# Minibinder variants against a Streptomyces NarL/FixJ family response regulator

The target is a DNA-binding NarL/FixJ family response regulator from Streptomyces.

Target sequence: MTAVPPDASPHSPDAARPPFSVLLCDDNALLLDTLREVVQAQPDLEVTGTARNGEQALQLARRHRPDLVILDVRFPGGGPALAADLAHWSPTTRIVAFSAYDDKASIEQMKNAGVFAYVLKGASNRELLAALRRAARSR

Starting binder sequence: PLTTEEAAELLRRIERKSYGGLEATDDPGRMGIILQDFADYVVAADLTPANRRILAAALKRFWQAVDAKPHRLE

A model of the two together, with the target as the first chain:
């Protein structure tokens, strides 16, 4: 026997916003796979690419103009120079740095390169998702 | 090949060595280093496919445990 909740209006096809596109950048395949699962579980986000080095990241960002990039700071060809290149070649893309390293120099270098937020890999998935959503809204 | 219990114990040992126990700290910097180090080990080590799958599953559970902790940073 099932409960009968009120039905939604049949004349209310909402103009649902398409998911924000996310490019994942990390050279560790296991972390990429896990991060894809976390992001794909969110109805407002969609993984549209993965990059394992800076050349791939830049190629995909130029081609697909993702809304968001999750950027490992220490992956090959990464760091502040890549963040600046991404901002140059895809200026509507917002970058969230995602790093194991919390030293002030690393954080300041990435902030100066134009990343929207710096999130530690040990922070909760909830914190990462909140940063992504803030970045998406800032576009 | 590693059993599920052996993989979980290996991960708990790494957590204990790095932090004195995962439940003892909520520091995202230390947790991030553990996460990165374990993931790098699983990718780079000469593991059988079965052991790699088991350790990858242990990493995913580790990541979920970080998310579920009641403490926040500091």

Every complex here is a computed model, and every binding outcome is predicted from such models rather than measured.

## Helices 2 and 3 against the target's L30 and G122

Trial 1 changes L to Y at position 59, in the binder's helix 3. Versus the starting design, this variant is probably the stronger binder, and it becomes the running best. Leucine touches only the target's L30, while tyrosine also reaches T34, a helical turn along. The ring likely covers that helix better, though contacts shift elsewhere too.

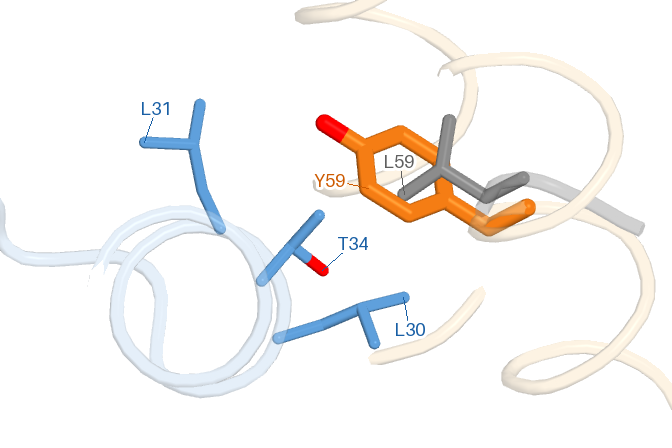
L to Y at position 59 beside target L30, L31 and T34, with the old side chain gray, the new one orange and target residues blue. Here and below, any dashes link polar atoms that lie close in one sampled model; a bond that most other predictions lack is treated as absent in the text.

Trial 2 introduces P to I at position 28, in helix 2, and we expect far looser binding. The proline rests against the target's L120, whereas the isoleucine variant cannot be placed reliably on the target. A bulky, beta-branched residue may not fit here, so proline stays.

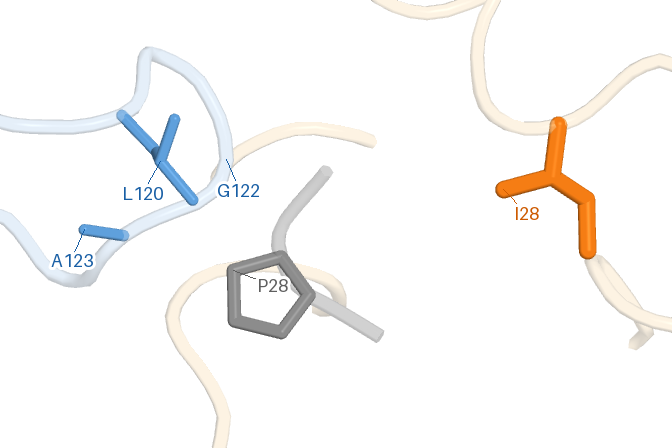
P to I at position 28, laid onto the earlier pose near target L120, G122 and A123.

Trial 3, V to L at position 66 in helix 3, does essentially nothing to predicted binding. Valine grazes the target's G122 and leucine sits more fully against it, but the added contact apparently buys little. Valine is retained.

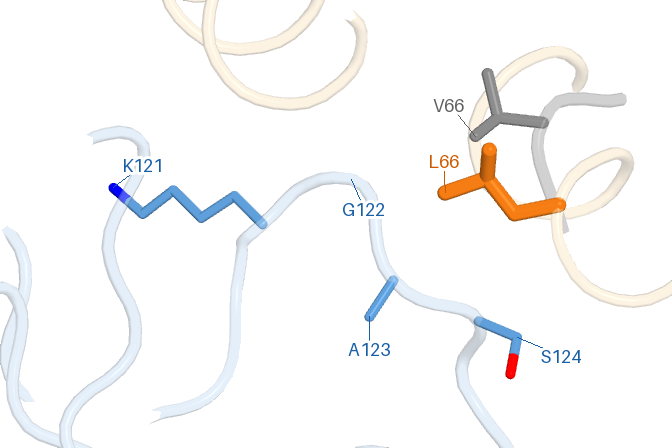
V to L at position 66, alongside target residues K121 to S124.

Trial 4 weighs L to H at position 73 against the running best, and modelled binding is judged equivalent. At this end of helix 3, leucine has no lasting partner and histidine only brushes the target's E127. The mutation is not kept.

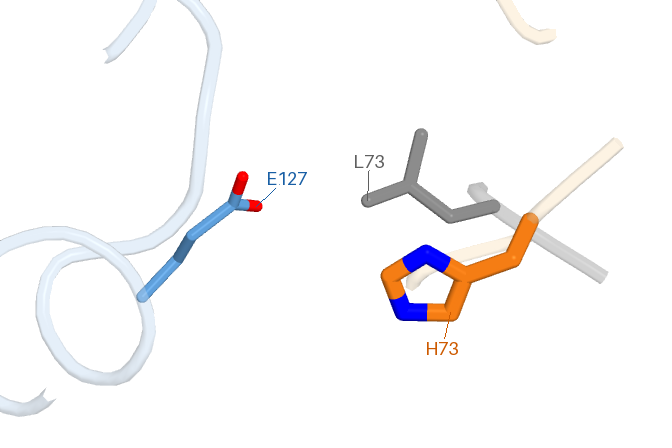
L to H at position 73, with target E127.

In trial 5, V to R at position 42 in helix 2, predicted affinity is severely compromised. Valine makes a hydrophobic contact with the target's L30, and with arginine no dependable binding arrangement emerges. Burying a long, charged side chain there is presumably costly, and valine stays.

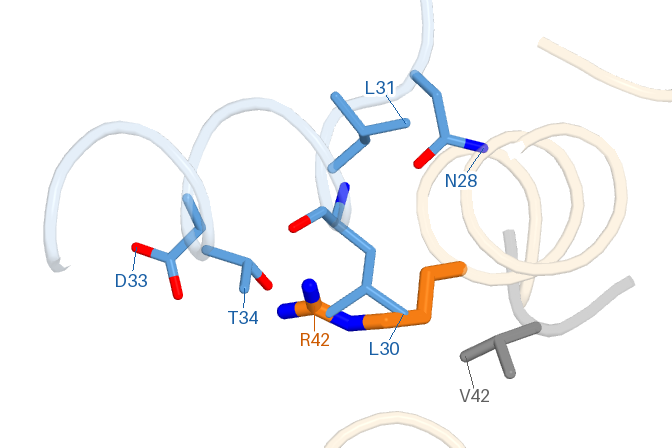
V to R at position 42, overlaid on the earlier pose near target N28, L30 and T34.

Trial 6 changes P to S at position 28. Versus the running best, this is probably an equally good binder, and it is not adopted. Serine preserves the contact with the target's L120 and also meets G122. Taken with isoleucine, this suggests that compactness matters more than the proline ring itself.

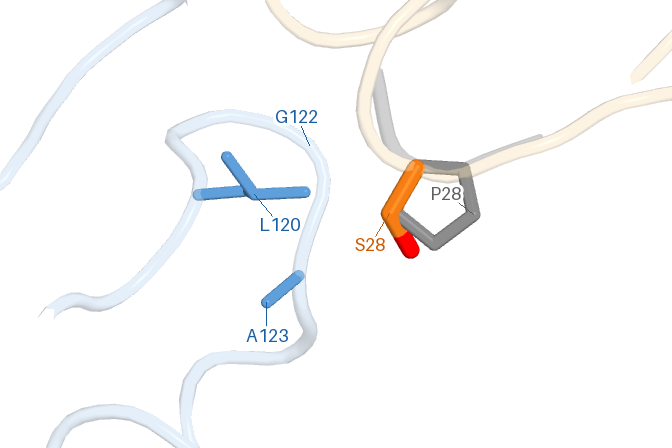
P to S at position 28, beside target L120, G122 and A123.

## Facing the target's loops

Trial 7 introduces P to A at position 70, in helix 3, and we expect much tighter binding. This is the new running best. Proline has no consistent contact, but alanine settles against the target's A123 and S124. The binder's H71 gains packing and a hydrogen bond with target R126, and the binder's W63 reaches target V38. Proline lacks the amide hydrogen a helix needs, so replacing it plausibly lets a more regular helix lie along the target.

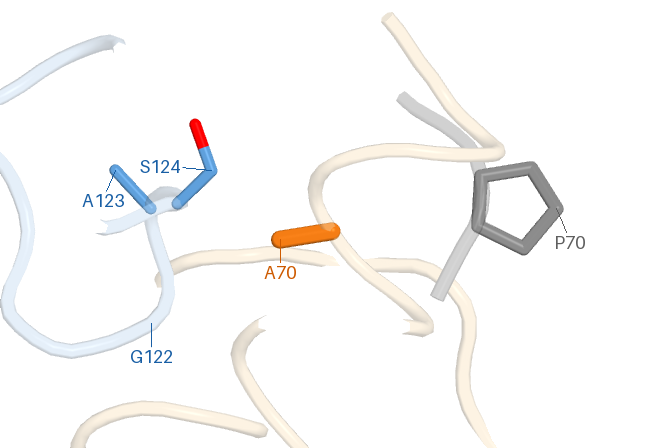
P to A at position 70, with the old binder laid onto the new pose near target G122, A123 and S124.

Trial 8 applies P to I at position 28 in this new background, and it sharply reduces predicted binding. Proline now only skims the target's L120 and G122, yet isoleucine again leaves the placement uncertain. That points to crowding more than lost packing, and the mutation is dropped.

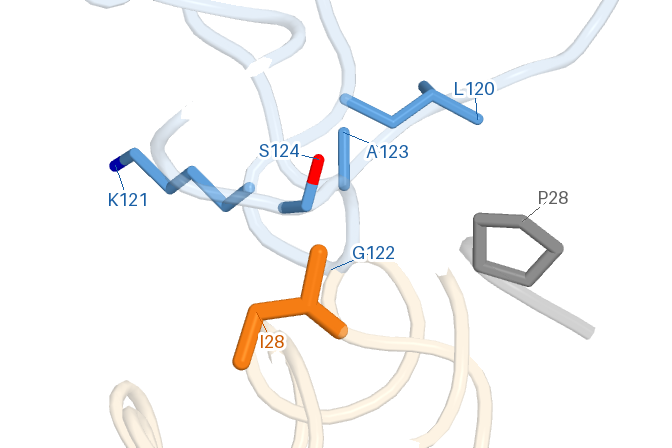
P to I at position 28, superposed on the earlier pose beside target residues L120 to S124.

Trial 9 compares D to K at position 27, in a binder loop, with the running best, and computed binding comes out about the same. Aspartate lies near the target's similarly charged D102. Lysine removes that pairing but finds no stable partner, while the binder's M31 picks up target G122. The repulsion seems minor, and aspartate remains.

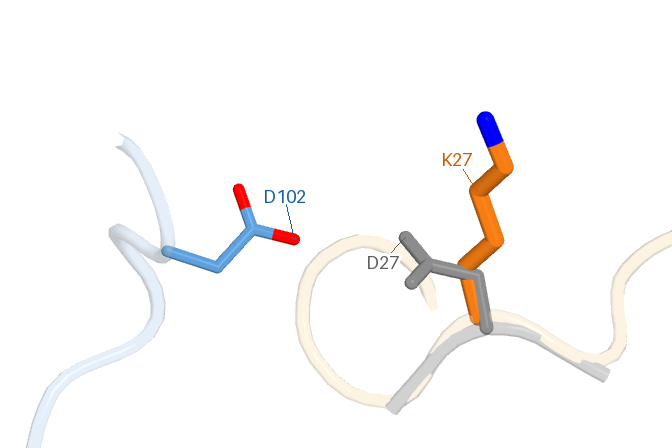
D to K at position 27, with target D102.

## Around the target's N28 and the adjoining helix

For trial 10, A to I at position 39 in helix 2, predicted affinity falls steeply. The alanine's backbone hydrogen bond to the target's N28 gives way to simple packing. The hydrogen bond from binder D40 to N28 also goes, as do binder A56's contact with target L30 and binder K60's salt bridge to target D33. The extra bulk probably wedges the surfaces apart, so alanine stays.

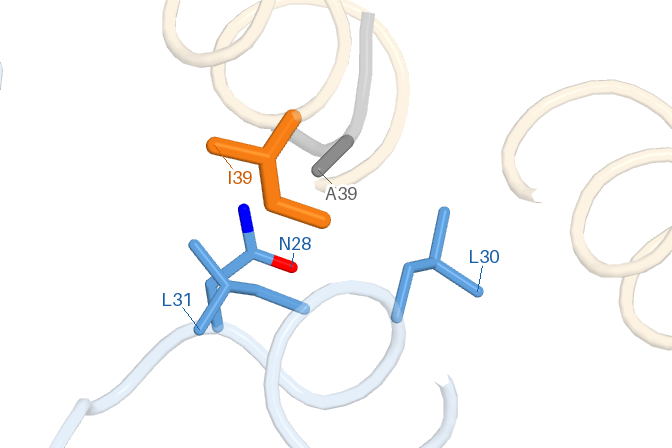
A to I at position 39, beside target N28, L30 and L31.

Trial 11 changes Y to F at position 59. This variant is probably a stronger binder than the running best, and replaces it. Both rings lie against the target's L30 and T34, and binder A56 actually loses its packing with L30, so contacts do not explain the gain. Perhaps this site favors an aromatic ring with no hydroxyl to desolvate.

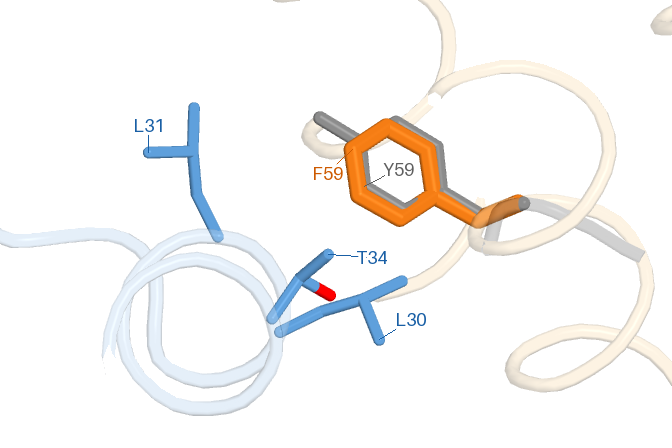
Y to F at position 59, beside target L30, L31 and T34.

## Polar contacts along the target's K121 to E127

Trial 12 introduces D to Y at position 67, in helix 3, and we expect looser binding. Aspartate hydrogen-bonds to the backbone of the target's N125. Tyrosine lies against target S124 and N125 without that bond, and the binder's W63 loses both its own bond to N125 and its contact with target V38. Bulk seems a poor substitute for this polar network, and aspartate is kept.

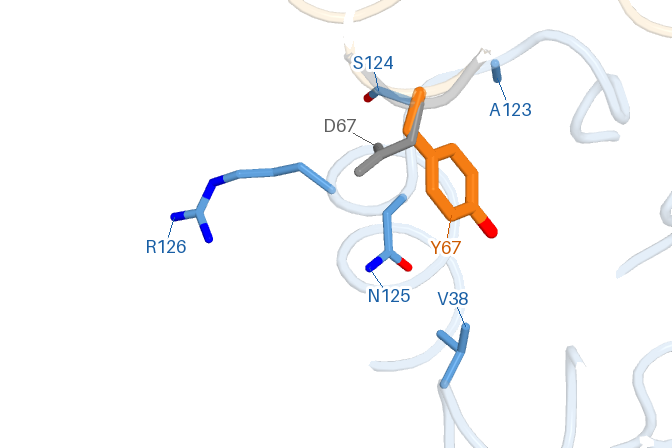
D to Y at position 67, with target V38, S124 and N125.

Trial 13, E to D at position 74, the binder's C-terminus, reduces predicted binding. Both acids hydrogen-bond to the target's S124 and sit near its E127, but only glutamate forms a salt bridge with its R126. One methylene shorter, aspartate appears to keep the repulsion and miss the attraction. Glutamate stays.

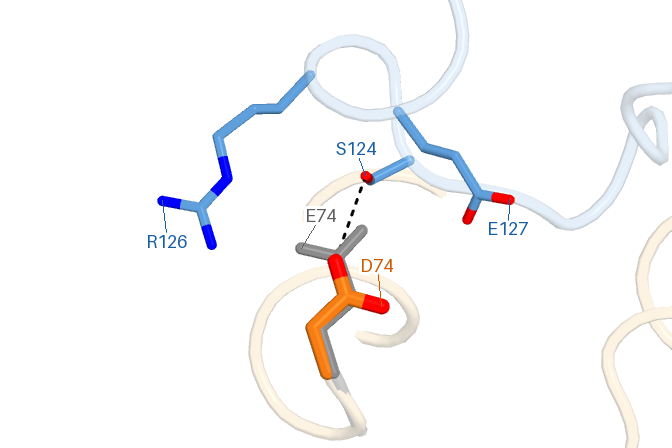
E to D at position 74, with target S124, R126 and E127.

Trial 14 sets Q to S at position 36, in helix 2, against the running best, and modelled binding is judged worse. Glutamine hydrogen-bonds to the target's K121, whereas serine makes only glancing contact with target A100 and K121. It is likely too short to span the gap, and is not carried forward.

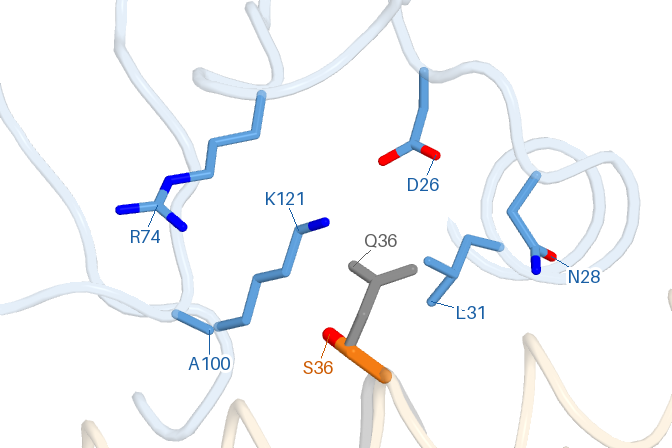
Q to S at position 36, with target residues including A100 and K121.

## Along the face of helix 3

In trial 15, H to E at position 71, predicted affinity is essentially unaltered. Either side chain leans on the target's R126, and glutamate makes no salt bridge despite its complementary charge. Proximity alone is apparently not enough, and histidine remains.

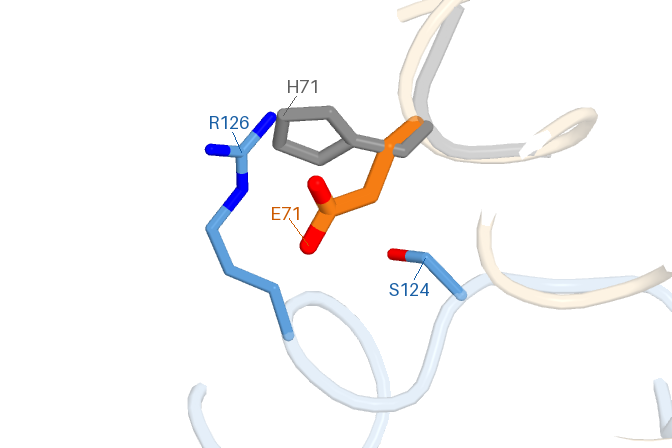
H to E at position 71, with target S124 and R126.

Trial 16 changes A to W at position 56. Versus the running best, this is probably the weaker binder, and it is set aside. Alanine hardly reaches the target's L30, while tryptophan spreads across target A29, L30 and D33. These added contacts do not explain the loss, though the large ring may fit only with strain.

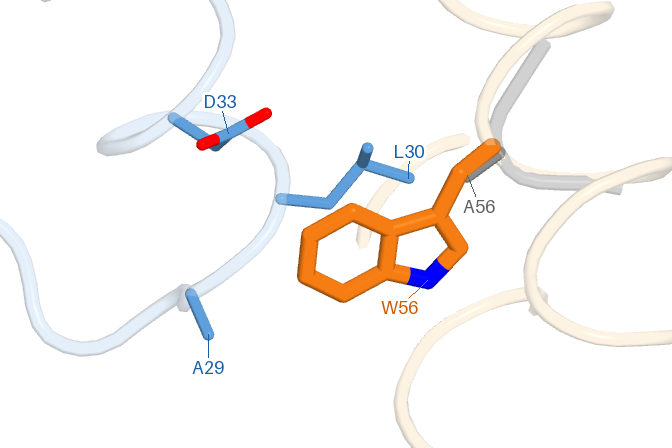
A to W at position 56, beside target A29, L30 and D33.

Trial 17 introduces V to M at position 66, and we expect binding to hold steady. Both residues rest on the target's G122. As with leucine, a longer hydrophobic side chain seems to gain little against a glycine, so valine stays.

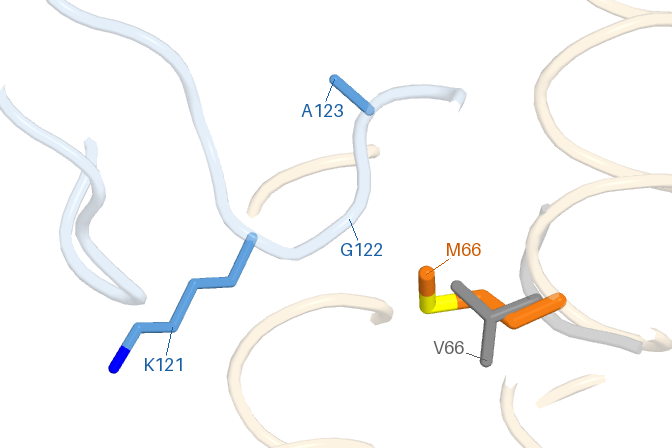
V to M at position 66, beside target K121, G122 and A123.

## The whole interface

The overall best is the design from trial 11, carrying L to F at position 59 and P to A at position 70. It is predicted to bind far better than the start, with a confidently modelled interface.

Final binder sequence: PLTTEEAAELLRRIERKSYGGLEATDDPGRMGIILQDFADYVVAADLTPANRRILAAAFKRFWQAVDAKAHRLE

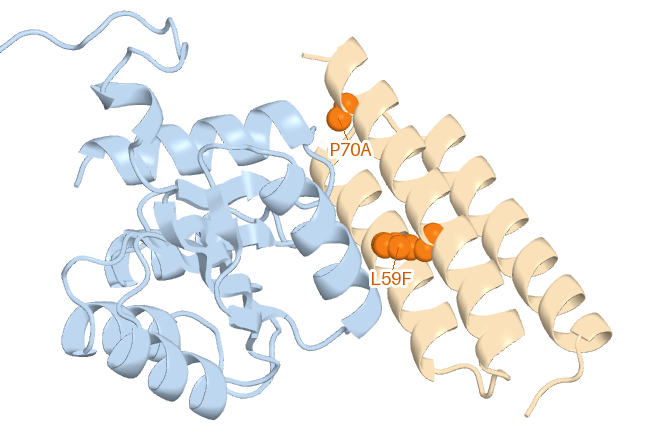
The final complex, with the target pale blue, the binder pale orange and side chains that differ from the start as orange spheres.

The predictions favor a hydrophobic center against the target's helix from L30 to V38. The binder supplies valine at 42, an aromatic ring at 59, preferably phenylalanine, and W63, which is never mutated here but links that helix to target F98 and N125.

Around this center, they favor polar binder residues of suitable reach: Q36 for target K121, D67 for the backbone of target N125, and E74 for target R126. The binder's D40 and K60 add polar contacts that are not tested directly.

Where the chains approach closely, the predictions favor compact binder residues: alanine at 39 and 70, and proline or serine at 28. Positions 27, 66, 71 and 73 tolerate the mutations tried. The models argue against proline at 70, arginine at 42, shortened side chains at 36 and 74, and added bulk at 28, 39, 56 and 67.